Designing an antibody Fv against a cyanobacterial sensory transduction regulator

The site on this bacterial sensory transduction regulator from Cyanophyceae posed a mixed chemical problem. Its helices and strands present a hydrophobic patch, flanked by arginines on one side and an acidic loop on the other. A binder had to cover the patch while compensating any charged groups it stripped of water.

Target sequence: MATVQNFDRSVIESYLTNRGLRFQRDDDGDFVVQFPYQEELGCEVILVFCAEGPQEDVYSVRLISNKRIPKEEWERVMSLCNDWNKEKRFPKAFLDIRITAEETLAIIVLEQHLHLKPGVHQDLFDDWTDIMVSGGFQFWMWVHKQHGL

Starting Fv: VH: EVQLQESGPSLVKPSQTLSLTCSVTGDSITRGVWSWIRKFPGNKLEYMGYIYSDGDTFYHPSLKSRISITRDTSKNQYYLQLNSVTTEDTATYYCASDGTLVWGAGTTVTVSS VL: DIVLTQSPATLSVTPGDSVSLSCRASQSAVIFLHWYQQKSHESPRLLIKYVSTLDSGIPSRFSGSGSGTDFTLSINSVETEDFGMYFCQQGYHQPSTFGGGTKLEIK

Predicted structure:
């Protein structure tokens, strides 16, 4: 039986290692899992697992794609994300538009946060994470197969 | 279209090393994930291990002490080596692409004296 | 390792019947659940990938559904060519694992 434990990056690492997922750590200490191009998704996918906040007690799961959204599609994609968020409880989907002097980058982000200041059972953590990850992949299957993205 | 073909001996003696080659056409083994799978008599299937695009490997824990998966990118081939075989290693061996879920035709290997 | 439990072990049907085959995972397979058909002396043939997507060239009488830990392969109006073994496979947890199979046989 799992016991309540303090949330920290070791809880994330336990999820990943128990599933045998190959991961890397980035400069911020976040866990990064890469999935190569999947025909059913129409893109490559990166999962990012984070401990955030001033006390690092907010768990975040983020699913990001290598697909860049051209400006003529922004309004349509924002509408699709809104439809998703209306119909699904999680994860949230949005178009993240970043404008710099050199370029404009627009990508779809699927993410969810869980506040774990009180601690967490590993089984609860694993189940919640599986659900968020599954939802993120289902979003991409849906938009790719049914909406041509 | 990716295609995979296994080659190697059909008979290996106990305690010897089983060596198989997977020849890949239609895609580069430097992309994606490439695996060895075996099917035992009685239809049980087992993933034996993987080789990733960067050459890193993963081995099933039960085989970890005896298995080696390697590759030759210039020939677009990857290899299975299974040491110290016993009759329990008798199986049909397949190579497969995990990204496209394509399998080779399989090669039956019998371990007996 | 993640155990995939397929039921029933054997399913005897008459051509024209519609059937459902179950695959249950001991932990979530996320969306990485695939179905294969295997006939005697042949390589496994991919039918359904990622829970519900038919592979190229697979008849529309096959369909897949489910999520998380519970998955179903359905065959609407079984044809004589459909008899054989059916396996599910999960690809999220390493090592990837297969179910024990369901034999679809003629009644």

All structures and effects on binding described here were computed, not measured. Binder residues carry HC or LC for heavy or light chain, and residues without a prefix are the target's. Numbering is sequential along each chain. Each trial was compared with the template, the best design up to that point.

1. The takeaway for LC S28V/V30T was that predicted binding deteriorated sharply. In CDR-L1, LC Ser28 had rested against Asp130, and LC Val30 against Val133 and Ser134 on the same helix. The variant could not be placed reliably. A nonpolar group beside a carboxylate and a hydroxyl beside a valine may both have been poor matches.

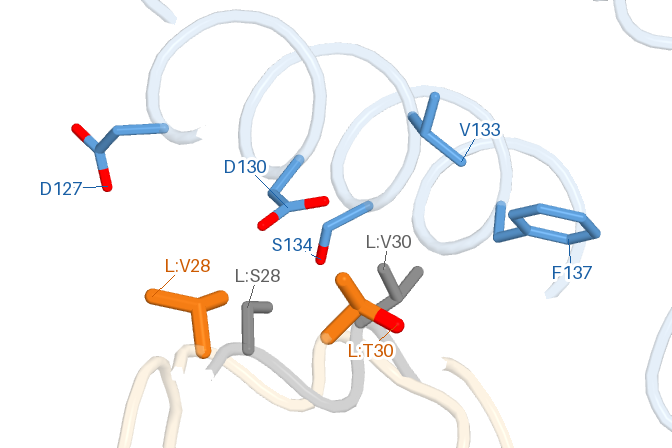
LC S28V/V30T overlaid on the template pose near Asp130, Val133 and Ser134, with old side chains gray, new ones orange and target residues blue. In every panel, a dashed line is a polar contact in that particular model; the discussion ignores those that don't recur across predictions.

2. For HC Y52H/LC Y50N, modelled binding was much lower. HC Tyr52 in CDR-H2 had leaned on Arg22, while LC Tyr50 in CDR-L2 had hydrogen-bonded to Gln38 and covered Glu40 and Met141. No dependable complex emerged. Both replacements were smaller and more polar, so lost packing was plausible at either position.

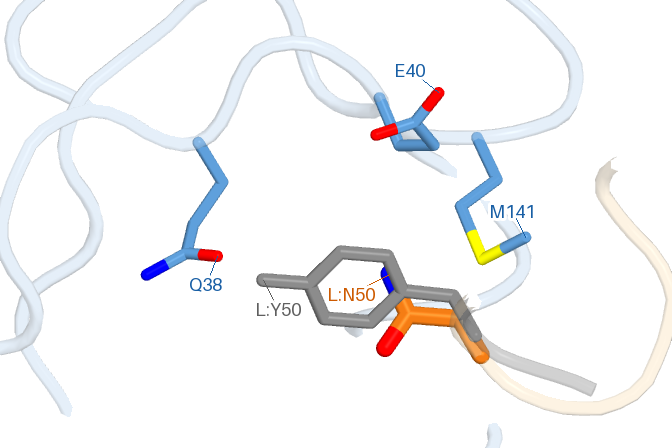
LC Y50N overlaid on the template pose, with Gln38, Glu40 and Met141.

3. The predicted effect of LC Y50D/S52T on binding was strongly negative, and the binding mode became uncertain. LC Ser52 had made no consistent contact, which put more suspicion on LC Asp50. It removed the ring from Met141 and would have brought a negative charge close to Glu40.

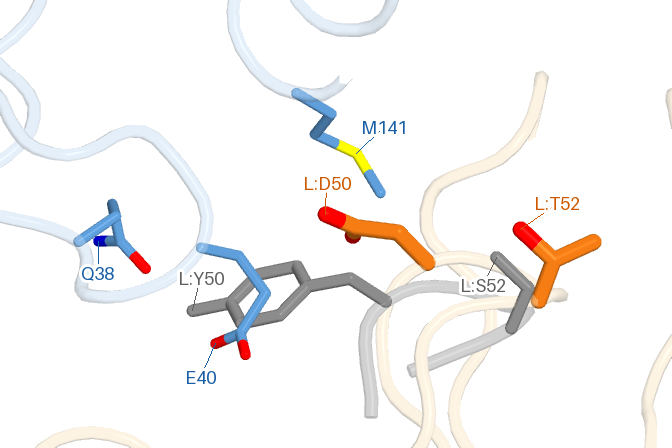
LC Y50D/S52T overlaid on the template pose, with Gln38, Glu40 and Met141.

4. With LC T53S, predicted binding improved, and the variant became the template. This CDR-L2 residue lay against Glu40 both before and after, so the contacts did not explain the gain. Serine keeps the hydroxyl without threonine's branching methyl, and may have fitted more easily beside the acidic loop.

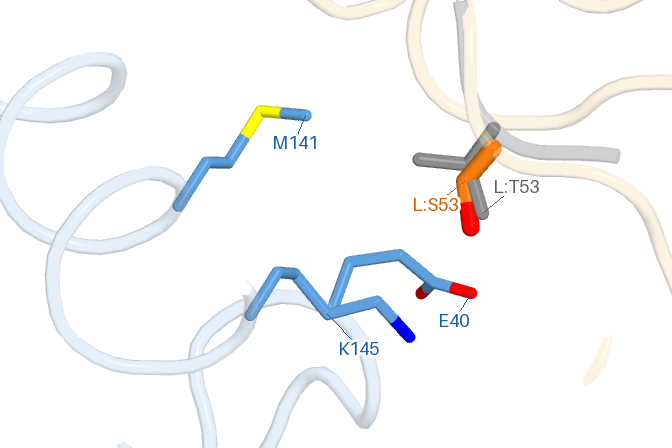
LC T53S beside Glu40, Met141 and Lys145.

5. For LC K49H/S53W, computed binding was far lower. LC Lys49, a framework residue, had formed salt bridges with Glu39 and Glu40, and LC Ser53 had touched Glu40. The new contacts could not be assigned with confidence. A shorter, mostly neutral histidine would struggle to keep those ion pairs, and tryptophan may have crowded the loop.

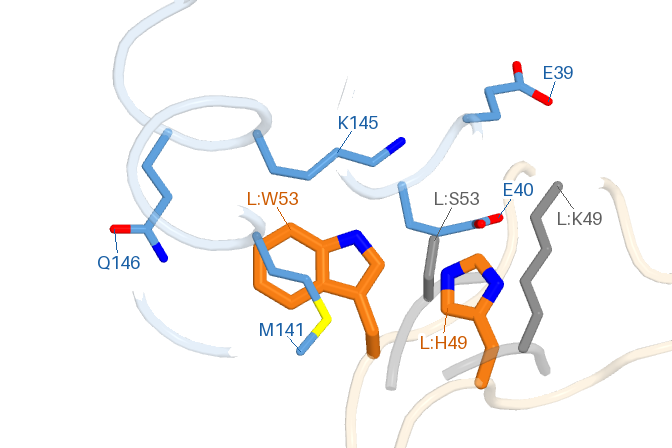
LC K49H/S53W with Glu39, Glu40, Met141 and Lys145.

6. The effect of LC Y92R on modelled binding was severely negative. LC Tyr92 in CDR-L3 had nestled against Leu21, Phe35 and Val133 while hydrogen-bonding to Tyr15. This mutation alone left the Fv without a credible docking geometry, probably because it replaced a well-matched ring with a charge in hydrophobic surroundings.

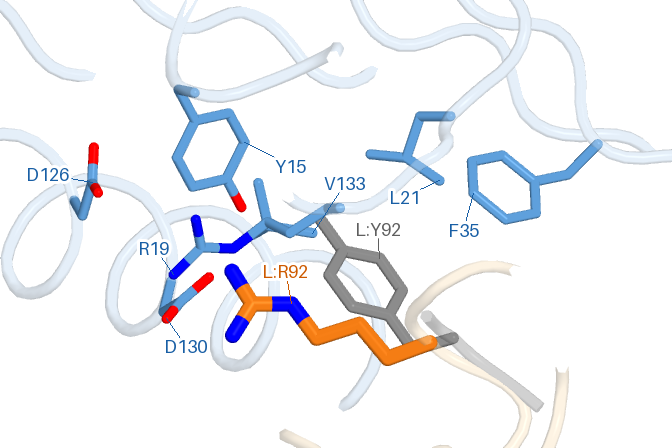
LC Y92R overlaid on the template pose, with Tyr15, Leu21, Phe35 and Val133.

7. With LC F32L/Y92M, predicted binding deteriorated badly, and no trustworthy pose was found. LC Phe32 in CDR-L1 had met Phe35 and Phe137, adjoining the surface covered by LC Tyr92. Both replacements were hydrophobic, which suggested that greasiness was not enough. Ring shape, the hydrogen bond to Tyr15, or both may have mattered.

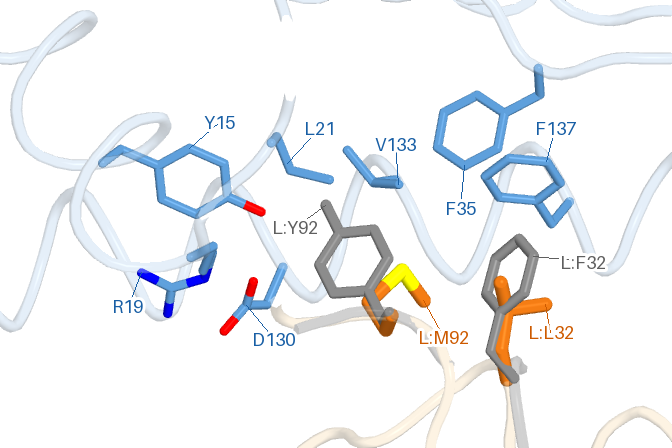
LC F32L/Y92M overlaid on the template pose, with Tyr15, Leu21, Phe35 and Phe137.

8. For LC Y92F/P95L, expected binding was much lower, with the complex poorly defined. Phenylalanine kept the ring of LC Tyr92 but could not hydrogen-bond to Tyr15. LC Pro95 had no persistent contact with the target, yet it may have held CDR-L3 in shape. The loss therefore could not be pinned on the missing hydroxyl.

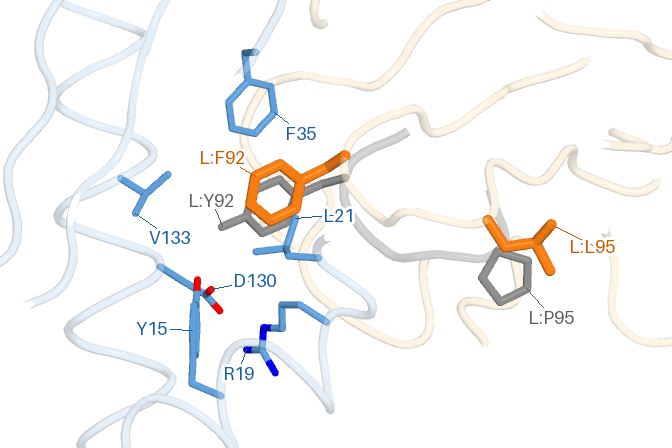
LC Y92F/P95L with Tyr15, Leu21, Phe35 and Val133.

9. The computed effect of HC D54G/LC Q94S on binding was strongly negative. HC Asp54 in CDR-H2 had made a salt bridge with Arg22. LC Gln94 in CDR-L3 had touched Gly20 and shared a backbone hydrogen bond with Arg19. The variant's placement was unresolved, but since serine can in principle keep a backbone bond, the lost carboxylate seemed the likelier cause.

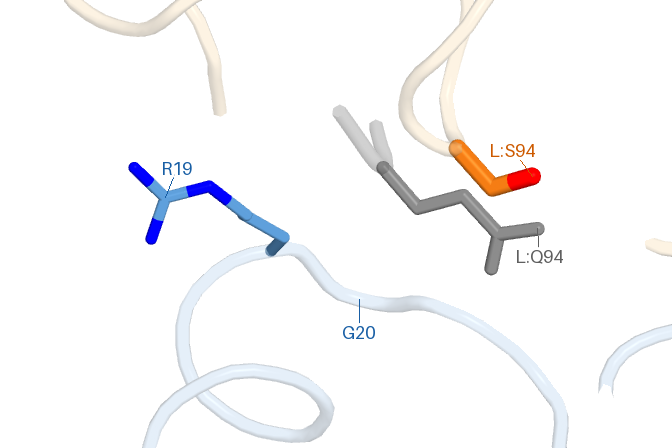
LC Q94S beside Arg19 and Gly20.

10. The takeaway for HC Y52N/LC F32L was a steep deterioration in predicted binding. The mutations removed the HC ring lying against Arg22 and the LC ring against Phe35 and Phe137, and no reliable arrangement remained. LC F32L had now appeared in two large losses, though never on its own.

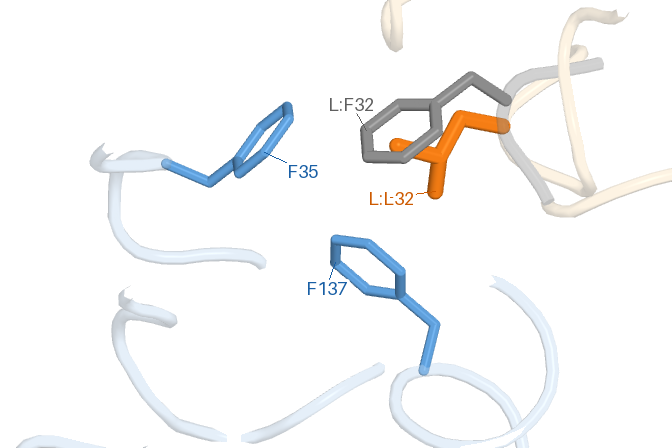
LC F32L beside Phe35 and Phe137.

11. For HC D56Y/G99V, modelled binding was higher, and both mutations entered the template. In CDR-H2, HC Asp56 had been salt-bridged to Arg22, whereas HC Tyr56 packed against it, as aromatic rings often do with arginine. In CDR-H3, HC Gly99 had only grazed Gln38, whereas HC Val99 made a nonpolar contact with Pro36. Either new contact could have supplied the gain, and HC Asp54 remained available to balance the arginine's charge.

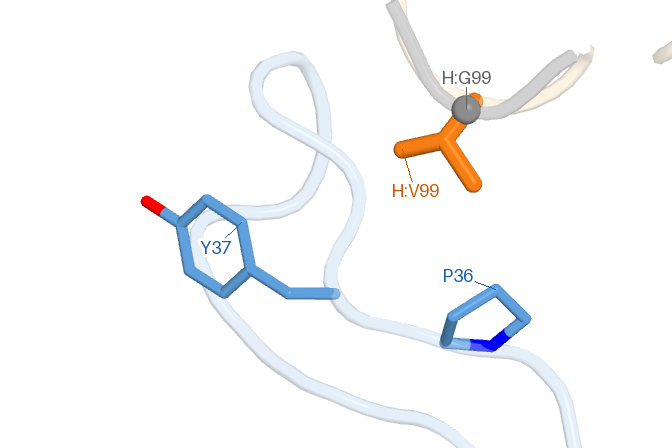
HC G99V beside Pro36 and Tyr37.

12. The effect of LC Y50F/S53N on predicted binding was positive, and the pair was carried forward. LC Phe50 lost the hydrogen bond to Gln38 but still covered Gln38, Glu40 and Met141, and LC Lys49 took over as the glutamine's partner. LC Asn53 stayed against Glu40 without the hydrogen bonds to Glu40 and Lys145 that LC Ser53 had by then acquired. The handover to lysine may have helped, but the two mutations were not tested separately.

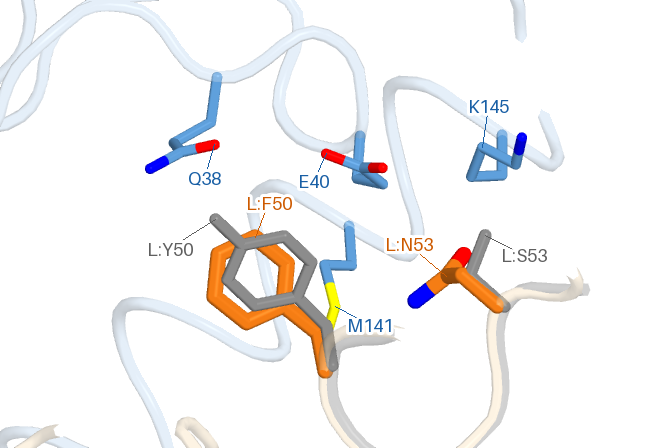
LC Y50F/S53N with Gln38, Glu40, Met141 and Lys145.

13. With LC S28Y/K49Y, computed binding deteriorated greatly. LC Tyr28 reached Ile131 as well as Asp130. LC Tyr49 still touched Glu40 and hydrogen-bonded to Lys145, but the salt bridge to Glu40 and the bond to Gln38 were gone. The neighbours shifted too: LC Val30 gained Asp130, LC Ile31 traded Met141 for Gln138, LC Phe50 left Gln38, and LC Asn53 left Glu40. The new contacts apparently did not repay a looser hold on the acidic loop.

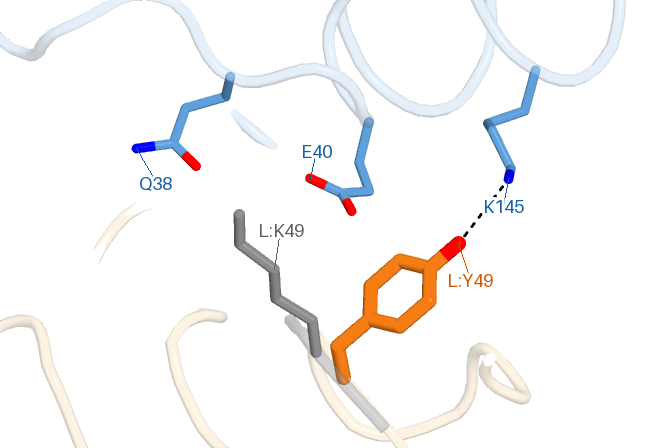
LC K49Y with Gln38, Glu40 and Lys145.

14. For LC F50Y/N53T, predicted binding was far lower. These mutations restored the starting residues. LC Tyr50 reclaimed the hydrogen bond to Gln38 from LC Lys49, and LC Thr53 added one to Glu40. Hydrogen bonding alone was thus a poor guide here. The result fitted a preference for lysine as the partner of Gln38, or a cost of threonine as in trial 4, although the contacts did not account for its size.

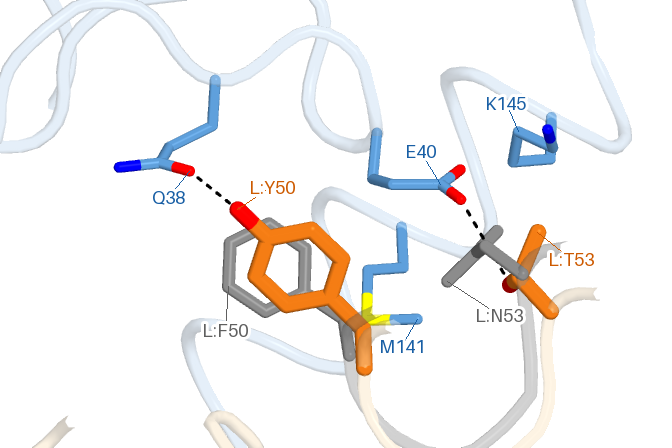
LC F50Y/N53T with Gln38, Glu40, Met141 and Lys145.

15. The modelled effect of HC D54E/LC F50S on binding was strongly negative, and no convincing pose remained. HC Glu54 kept the charge, but its extra methylene may have misaligned the salt bridge to Arg22. LC Ser50 was probably too small to replace the ring over Gln38, Glu40 and Met141.

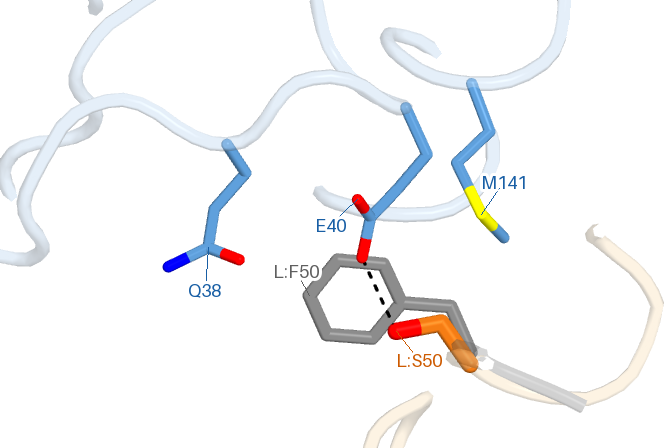
LC F50S with Gln38, Glu40 and Met141.

The best design was the template from trial 12, carrying HC D56Y/G99V and LC Y50F/T53N relative to the start. Its predicted binding was far better than that of the starting Fv, and its interface was modelled with confidence.

Final Fv: VH: EVQLQESGPSLVKPSQTLSLTCSVTGDSITRGVWSWIRKFPGNKLEYMGYIYSDGYTFYHPSLKSRISITRDTSKNQYYLQLNSVTTEDTATYYCASDVTLVWGAGTTVTVSS VL: DIVLTQSPATLSVTPGDSVSLSCRASQSAVIFLHWYQQKSHESPRLLIKFVSNLDSGIPSRFSGSGSGTDFTLSINSVETEDFGMYFCQQGYHQPSTFGGGTKLEIK

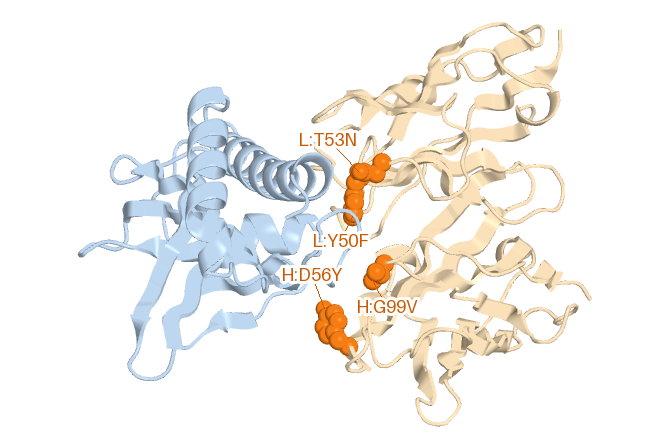
The whole final complex, with the target pale blue, the binder pale orange and side chains that differ from the start as orange spheres.

On the hydrophobic patch, the predictions favored aromatic rings from the light chain: LC Phe32 against Phe35 and Phe137, and LC Tyr92 against Leu21, Phe35 and Val133, with a hydrogen bond to Tyr15. LC Val30 and LC Ile31 extended the nonpolar cover along the helix, and the backbone of LC Gln94 held Arg19. At the acidic loop, they favored a positive LC Lys49, a ring without a hydroxyl at LC 50, and a small polar residue such as serine or asparagine at LC 53. On the heavy chain, the preferred combination put HC Asp54 and HC Tyr56 on Arg22 and HC Val99 on Pro36.

The predictions disfavored a charge in the hydrophobic patch, non-aromatic replacements for the contacting rings, and disturbance of the salt bridges to Glu40 and Arg22. Only LC T53S and LC Y92R were tested alone, so the other preferences remain inferences from paired mutations and modelled contacts.